# Mutations in a minibinder against phosphoheptose isomerase

The target was a bacterial phosphoheptose isomerase.

Target sequence: MLEYFKKCVDESCVVKKESFESNRENLQKAAELIVETLRRGKKLLVFGNGGSASDAQHFVAEFVVRLKLERRAYPAIALNTDTAILTSCGNDYGYDRVFSRQVEALACEGDTIIAISTSGNSPNVLLAIEEARRKKAHVMGLTGESGGKLADKCDILIGAKSKETMRIQETHIMFLHVLADIVERTLEGEKI

Starting binder: HSPEQAAIEERGYELLDEARDIARRARRVARDPDGDPEEAKRLFRRNNAVFWRGLSLLKEAYQ

In silico complex, binder last:
Amino acid sequence: MLEYFKKCVDESCVVKKESFESNRENLQKAAELIVETLRRGKKLLVFGNGGSASDAQHFVAEFVVRLKLERRAYPAIALNTDTAILTSCGNDYGYDRVFSRQVEALACEGDTIIAISTSGNSPNVLLAIEEARRKKAHVMGLTGESGGKLADKCDILIGAKSKETMRIQETHIMFLHVLADIVERTLEGEKI
Amino acid sequence: HSPEQAAIEERGYELLDEARDIARRARRVARDPDGDPEEAKRLFRRNNAVFWRGLSLLKEAYQ
Repeated sequence: MLEYFKKCVDESCVVKKESFESNRENLQKAAELIVETLRRGKKLLVFGNGGSASDAQHFVAEFVVRLKLERRAYPAIALNTDTAILTSCGNDYGYDRVFSRQVEALACEGDTIIAISTSGNSPNVLLAIEEARRKKAHVMGLTGESGGKLADKCDILIGAKSKETMRIQETHIMFLHVLADIVERTLEGEKI
Repeated sequence: HSPEQAAIEERGYELLDEARDIARRARRVARDPDGDPEEAKRLFRRNNAVFWRGLSLLKEAYQ
């Protein structure tokens, strides 16, 4: 039992390190794109399914409320939180449309969407990305090692170096926290 | 936006779209078992250059 805990801790550390090294340029691009999106008065739209839905709303809260600094609210919306939208859209148009319908209503040119899908193949994520491209929003994707269909559709792709959903999501939330920290400090003129 | 700022912004978006297409091509070459690894590296370097230029224009346009 405790050996399995240690094995998983050690695996998580390896995956985080390898994922950083393989995504160095894209992590820098992601931070700078988010900074410029918010500087230009544009907003973030963030979404995913399951544990990635939790990651999406967690990330949004760091912008709307704060991470560490006392500062103005930054505009961000999680698309997985409004149960009236999710249930009525799911009933009327199918669950594949639950994010793309909201992108249609809410995204503007120059906004950034952040699509989180460990497989990279979730249909509702892929349809939302297509709608974001039509709206001329920027697309950032967080995914796993293969990237799936998502890999060919993003402006910036961050692929965790694992096929294990648990290791991928551990890596995603760590990177999302670091991104929020960097973005907040940069916008507020603080040292990193 | 002034007309000059709008033109700079439009060029910035065009460069970011080009960067995405270069990255797509680079990933296709890198995944091809018969693909040339040096071509993939060259395309990723070009993607980086075009991306940062596009973002720089967006920064300039928003003064």

All structures and outcomes here were computed, and none was confirmed by experiment.

## Leucine 16 to tyrosine, tryptophan 52 to phenylalanine, leucine 58 to arginine

On the binder's first helix, Leu16 grazed the target's His138. On its second, Trp52 lay against the target's Gln28, Lys29 and Glu32, and Leu58 against Arg40. The mutant was predicted to engage the target far less strongly than the starting design. It could not be placed reliably. Putting an arginine beside the target's Arg40 may have caused repulsion, but no mutation was isolated.

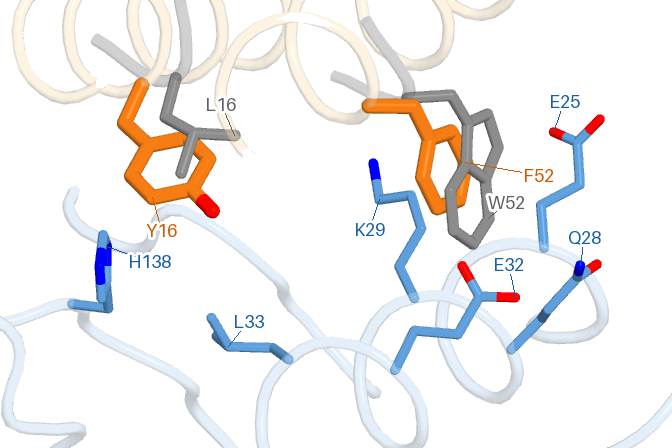
Tryptophan 52 to phenylalanine and leucine 16 to tyrosine near the target's Lys29, Glu32 and His138, with old side chains gray, new ones orange and target residues blue. Dashes in these pictures mark polar contacts in a single prediction; some don't hold up in repeat predictions, and the text doesn't count them.

## Aspartate 17 to arginine, asparagine 47 to glutamine, leucine 58 to isoleucine

The binder's Asp17 had no stable contact, Asn47 hydrogen-bonded to the target's Lys29, and Leu58 touched the target's Arg40. The computed verdict was detrimental. With the binding position uncertain, the loss could not be traced to any one mutation.

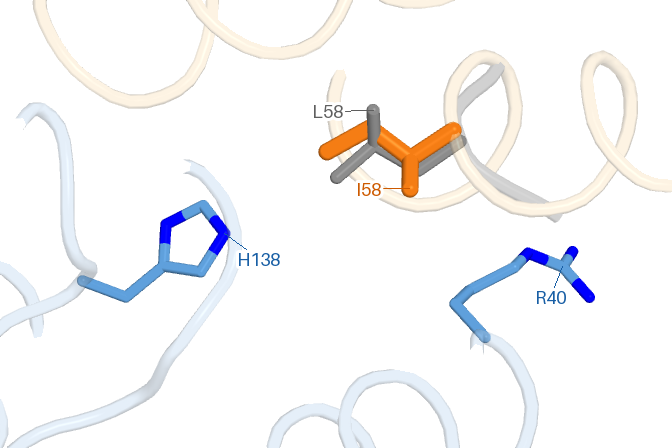
Leucine 58 to isoleucine, with the target's Arg40 and His138.

## Glutamate 38 to alanine

Glu38, on the binder's second helix, had no lasting contact with the target. The mutation probably left predicted binding just as tight, and it was not kept. Alanine made no contact either, suggesting that the position mattered little to the interface.

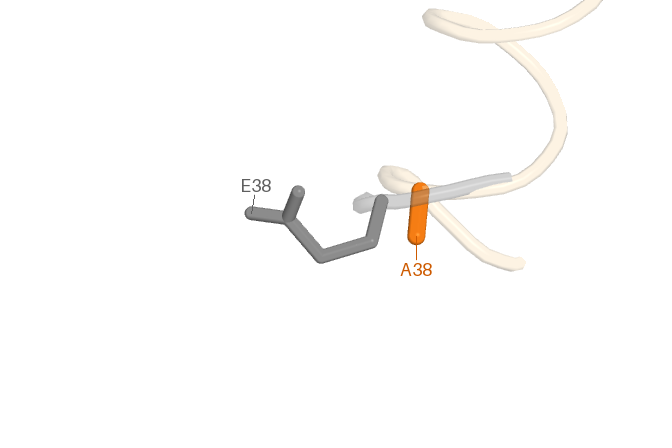
Glutamate 38 to alanine, with no target residue close enough to draw.

## Tyrosine 13 to methionine, arginine 27 to tryptophan, lysine 59 to asparagine

The binder's Tyr13 hydrogen-bonded to the target's Arg40 and rested on Glu109, Gly110 and His138. Its Arg27 bonded to the backbone of the target's Ala151, and its Lys59 touched the target's Glu36. With these swaps, the design ended up a weaker predicted binder. No dependable binding position emerged. Losing the tyrosine ring or either positive side chain could have contributed.

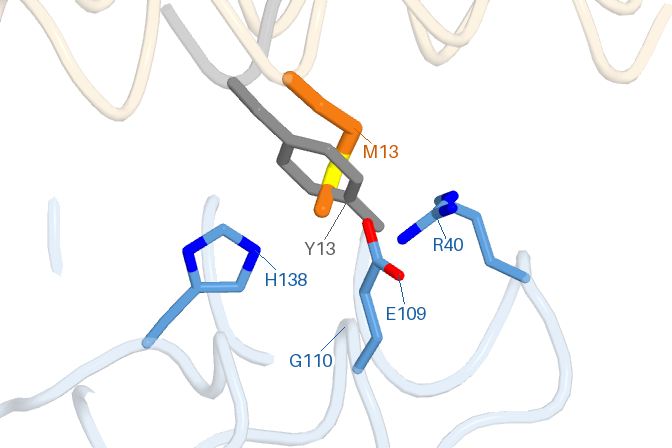
Tyrosine 13 to methionine, with the target's Arg40, Glu109, Gly110 and His138.

## Tyrosine 62 to aspartate

Near the binder's C-terminus, Tyr62 lay against the target's Arg39 and Arg40 and hydrogen-bonded to the Arg39 backbone. The mutant was modelled as engaging about as strongly as the starting design and was set aside. Aspartate formed a salt bridge with the target's Arg40, but lost the Arg39 contacts and sat near the negative Glu36. These effects may have cancelled.

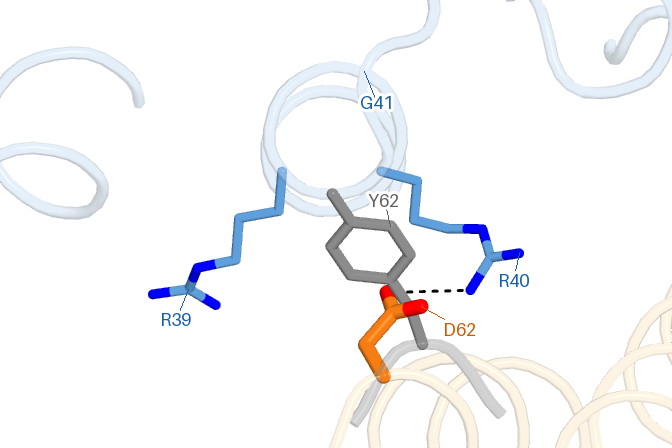
Tyrosine 62 to aspartate, with the target's Arg39 and Arg40.

## Phenylalanine 51 to tyrosine

Phe51, on the binder's second helix, nestled against the target's Lys29 and Ile156. The prediction judged the mutation detrimental. The complex was too uncertain to read, but the added hydroxyl may have been crowded or poorly solvated on this largely nonpolar patch.

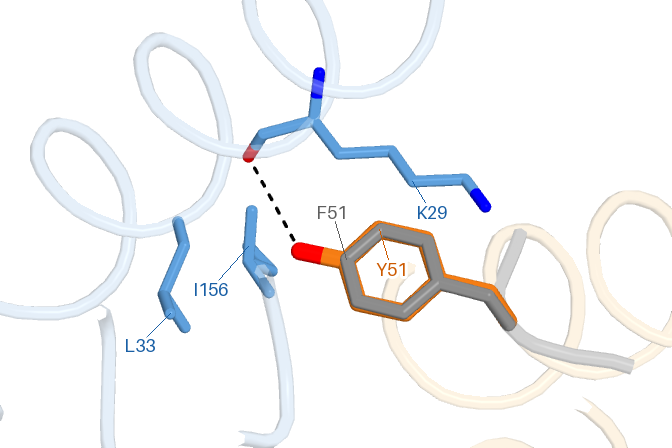
Phenylalanine 51 to tyrosine, with the target's Lys29, Leu33 and Ile156.

## Glutamate 9 to lysine, tyrosine 13 to glycine, leucine 16 to tyrosine

The binder's Glu9 and Leu16 brushed the target's Arg40 and His138 respectively, while Tyr13, between them, touched both of those along with Glu109 and Gly110. These mutations probably left the design binding far less tightly, by the prediction. It found no settled position. Glycine removes the ring and tends to destabilize helices, and lysine could repel the target's Arg40, though neither was tested alone.

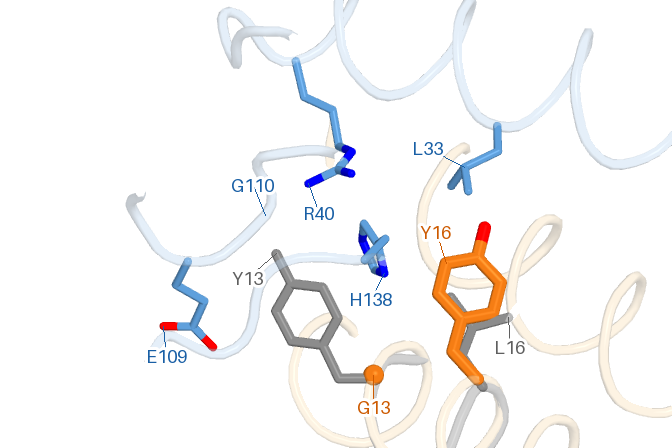
Tyrosine 13 to glycine and leucine 16 to tyrosine, laid onto the earlier design's pose near the target's Arg40, Glu109 and His138.

## Tryptophan 52 to arginine

The binder's Trp52 covered Gln28, Lys29 and Glu32 on a target helix. With arginine swapped in, predicted binding ended up much like that of the starting design, which stayed in place. Arg52 formed salt bridges with the target's Glu25 and Glu32 and a hydrogen bond with Gln28. These polar contacts apparently made up for the lost ring.

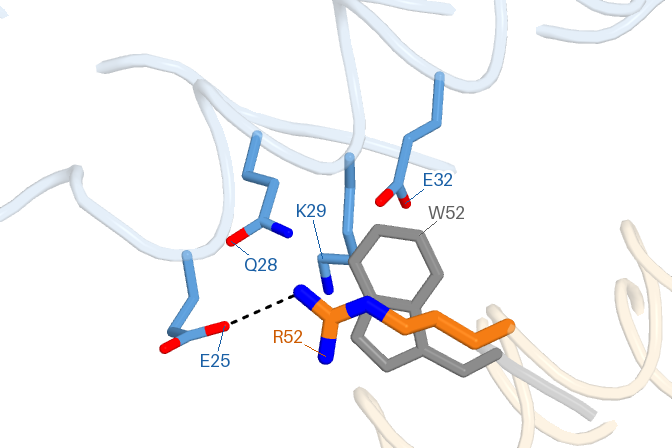
Tryptophan 52 to arginine, with the target's Glu25, Gln28, Lys29 and Glu32.

## Lysine 59 to arginine

The binder's Lys59 leaned on the target's Glu36. The mutant was expected to engage about as strongly as the starting design and was not retained. Arginine made salt bridges with the target's Glu32 and Glu36, but also approached the positive Arg39, which may have offset the gain.

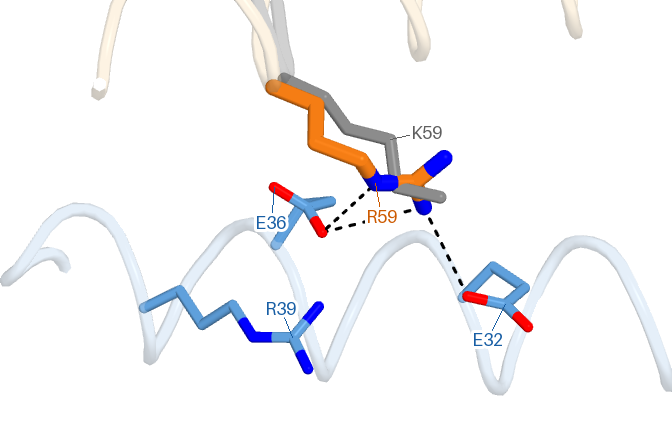
Lysine 59 to arginine, with the target's Glu32, Glu36 and Arg39.

## Phenylalanine 51 to leucine

This mutation replaced the binder's ring against the target's Lys29 and Ile156 with a smaller, branched side chain. The computed verdict was strongly detrimental. No trustworthy complex resulted. Since leucine is also hydrophobic, the size and flat shape of phenylalanine probably mattered.

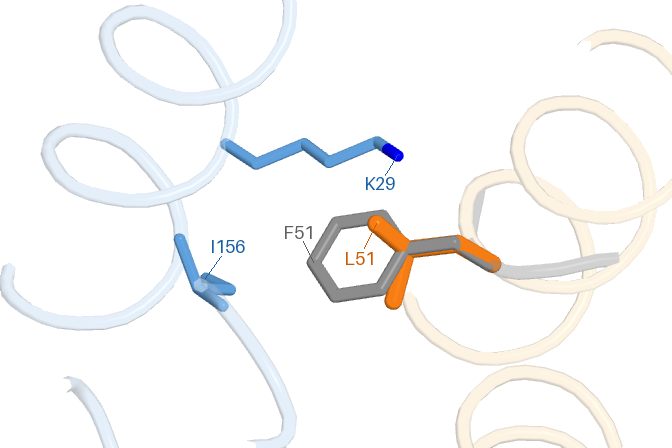
Phenylalanine 51 to leucine, laid onto the earlier design's pose beside the target's Lys29 and Ile156.

## Phenylalanine 51 to glutamate

Here a negative charge replaced the same ring beside the target's Lys29 and Ile156. It probably left predicted binding far weaker. The mutant's placement was unreliable. Glutamate might have paired with the target's Lys29, but the results at this position together suggested a need for a fully nonpolar ring.

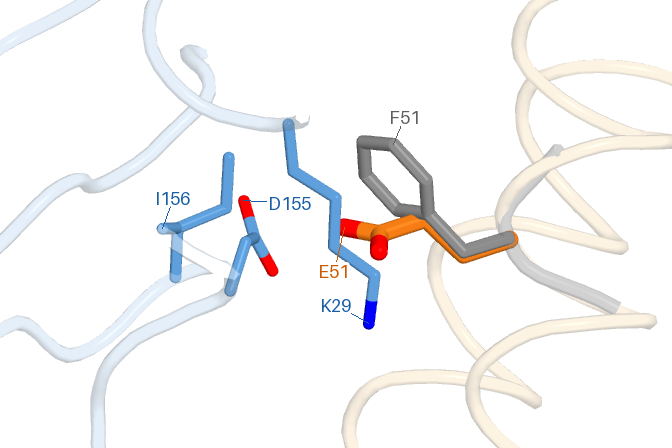
Phenylalanine 51 to glutamate, laid onto the earlier design's pose near the target's Lys29, Asp155 and Ile156.

## Tyrosine 62 to arginine

The binder's Tyr62 had rested on the target's Arg39 and Arg40, with a hydrogen bond to the Arg39 backbone. With arginine swapped in, the design ended up a stronger predicted binder and became the best design so far. Arg62 still touched both target arginines, despite the like charge nearby, and added a salt bridge with Glu36. Its length probably let it do both, whereas the short aspartate had lost Arg39 and faced Glu36 with the same charge.

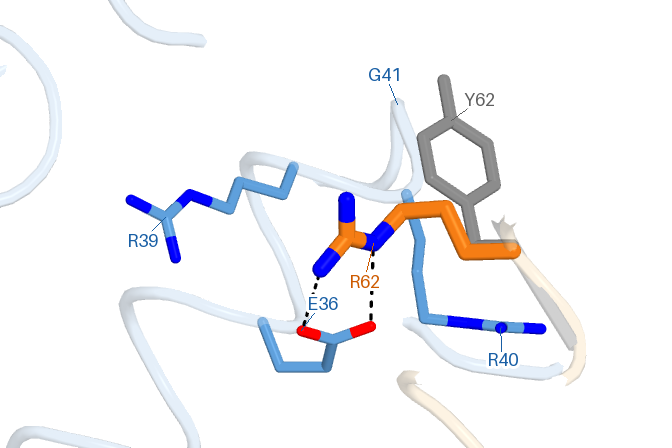
Tyrosine 62 to arginine, with the target's Glu36, Arg39 and Arg40.

## Valine 29 to isoleucine

Val29, on the binder's first helix, had no consistent target contact. The mutant was predicted to engage about as strongly as the best design so far and was not adopted. Isoleucine likewise stayed clear of the target, which probably explained the lack of effect.

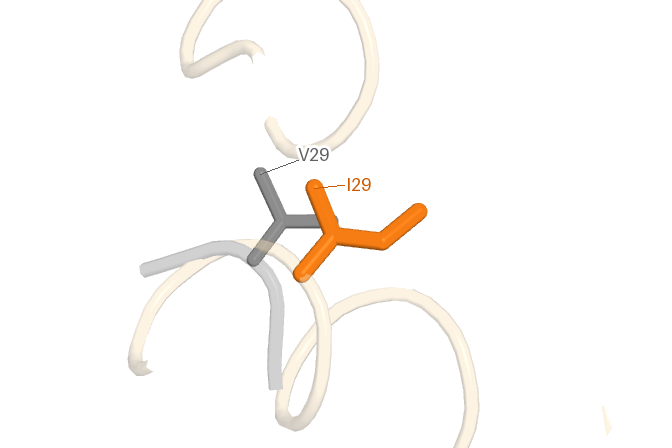
Valine 29 to isoleucine, with no target residue near enough to draw.

## Tyrosine 13 to arginine, arginine 20 to lysine, asparagine 47 to glutamine

The binder's Tyr13 touched the target's Arg40, Glu109, Gly110 and His138. Its Arg20 lay along the target's Cys154 and formed a salt bridge with Asp155, close to Arg133, while its Asn47 bonded to the target's Lys29. The modelled verdict was strongly detrimental. The binding position became uncertain. Every mutant lacking Tyr13 had fared poorly, as had both with Gln47, but always alongside other mutations.

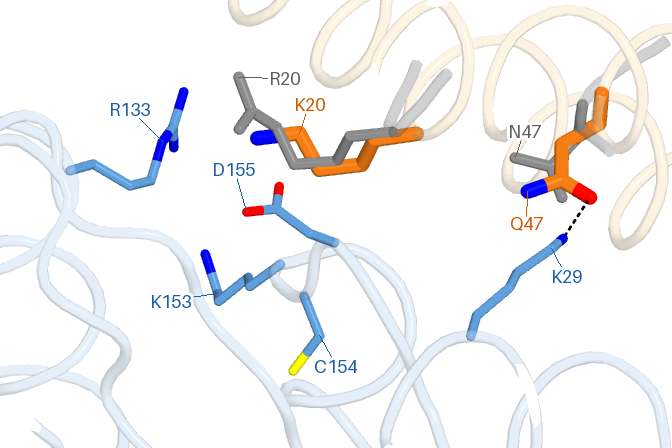
Arginine 20 to lysine and asparagine 47 to glutamine, with the target's Lys29, Arg133, Cys154 and Asp155.

## Leucine 55 to methionine

The binder's Leu55 sat against the target's Glu32, Leu33 and Glu36. Methionine probably left predicted binding just as tight, and leucine was kept. Met55 touched the same residues, suggesting that either nonpolar side chain could fill the space.

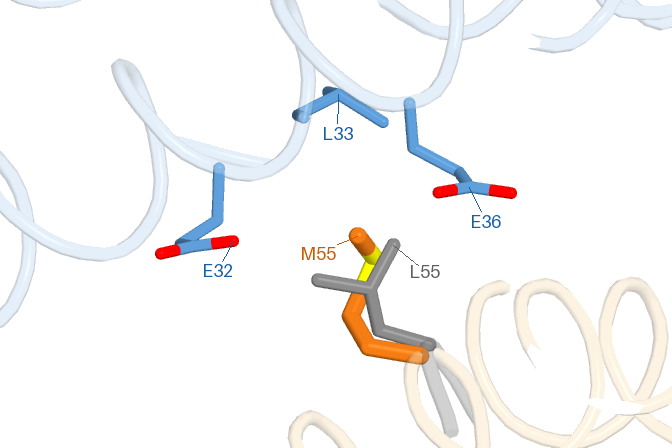
Leucine 55 to methionine, with the target's Glu32, Leu33 and Glu36.

## Glutamine 5 to asparagine, isoleucine 8 to leucine, arginine 24 to isoleucine

On the binder's first helix, Gln5 and Ile8 had no regular target contact, while Arg24 touched the target's Asp152. With these swaps, the design ended up a far stronger predicted binder and became the best design so far, carrying all three mutations along with Arg62.

Ile24 fitted against the target's Asp152 and Lys153, while Asn5 and Leu8 stayed out of contact. The binder's Arg27 gained contact with the target's Ala151 and a hydrogen bond to the Cys154 backbone, and its Leu16 settled on the target's His138. The binder's Tyr13 lost its hydrogen bond to the target's Arg40. Removing a positive charge near the target's Arg133 and Lys153 may have helped the helix seat, although Ile24 was never tested alone.

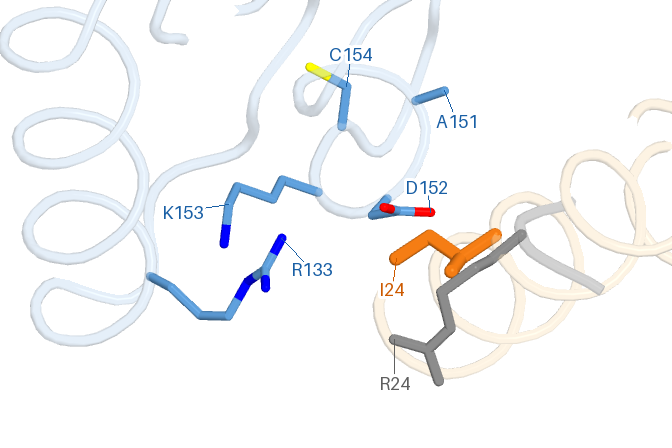
Arginine 24 to isoleucine, with the target's Arg133, Asp152 and Lys153.

## Isoleucine 24 to arginine, tryptophan 52 to arginine, arginine 62 to tyrosine

The binder's Ile24 touched the target's Asp152 and Lys153, its Trp52 covered Gln28, Lys29 and Glu32, and its Arg62 spanned Glu36, Arg39 and Arg40. The mutant was predicted to engage far less strongly than the best design so far and was dropped.

Arg24 sat near the target's like-charged Arg133, and Tyr62 touched only Arg40. The binder's Arg31 traded its hold on the target's Ser146, Gly148 and Ala151 for a salt bridge with Asp152. Arg52 repeated the polar contacts that had been neutral earlier, so the two reversions were the likelier causes.

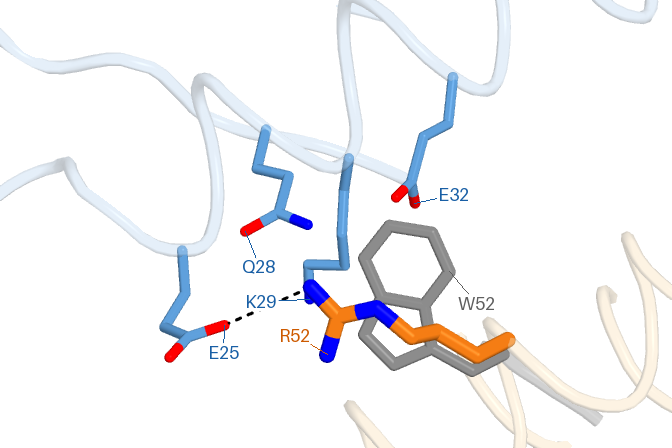
Tryptophan 52 to arginine, with the target's Glu25, Gln28, Lys29 and Glu32.

## Isoleucine 24 to aspartate, arginine 28 to asparagine, arginine 62 to lysine

The binder's Ile24 lay against the target's Asp152 and Lys153, while its Arg28 and Arg62 formed salt bridges with the target's Asp152 and Glu36 respectively. The computed verdict was strongly detrimental, and the mutant was not kept.

Asp24 paired with the target's Arg133, but Asn28 had no stable contact and Lys62 only skimmed the target's Arg40. The binder's Arg27 also let go of the target's Ala151. The new charge pair apparently could not repay these losses, though their separate costs were unknown.

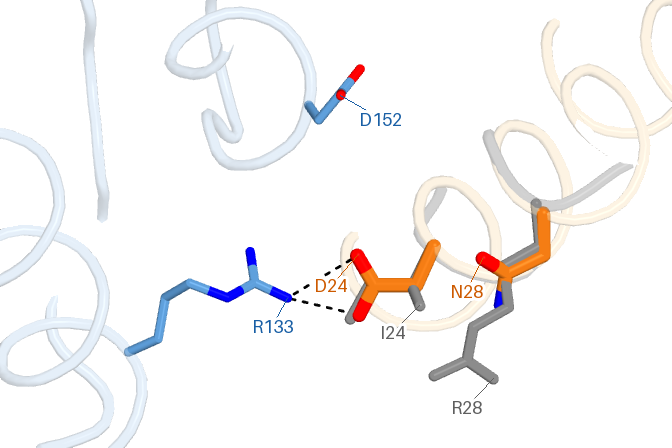
Isoleucine 24 to aspartate and arginine 28 to asparagine near the target's Arg133 and Asp152, with the old binder laid onto the new pose.

## The final design and what the predictions favored

The best design overall carried glutamine 5 to asparagine, isoleucine 8 to leucine, arginine 24 to isoleucine and tyrosine 62 to arginine. It was predicted to bind far better than the start, with a confidently modelled interface.

Final binder: HSPENAALEERGYELLDEARDIAIRARRVARDPDGDPEEAKRLFRRNNAVFWRGLSLLKEARQ

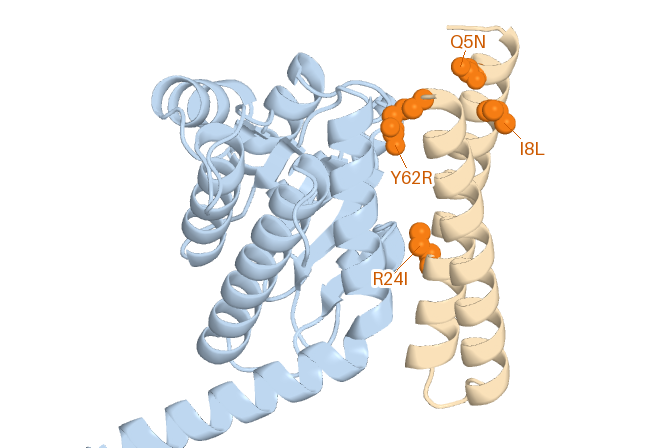
The whole final complex, with the target pale blue, the binder pale orange and side chains that differ from the start as orange spheres.

On the binder's second helix, the predictions favored phenylalanine at 51 against the target's Lys29 and Ile156, and arginine at 62 reaching the target's Glu36. Single mutations supported both. Position 52 accepted tryptophan or arginine, 55 leucine or methionine, and 59 lysine or arginine. The binder's Asn47 and Asn48, bonded to the target's Lys29, and its Leu58, against Arg40, completed this face.

On the first helix, where the evidence came from combined mutations, the predictions favored a nonpolar isoleucine at 24 against the target's Asp152 and Lys153, and tyrosine at 13 over Glu109, Gly110 and His138. The binder's Arg27 and Arg31 bonded to the target's backbone between Ser146 and Asp155, and its Arg28 paired with Asp152.

The predictions argued against tyrosine, leucine or glutamate at binder position 51 and, less firmly, against replacing Tyr13 or putting either charge at 24. They also gave little reason to chase salt bridges that displaced existing contacts or brought like charges together.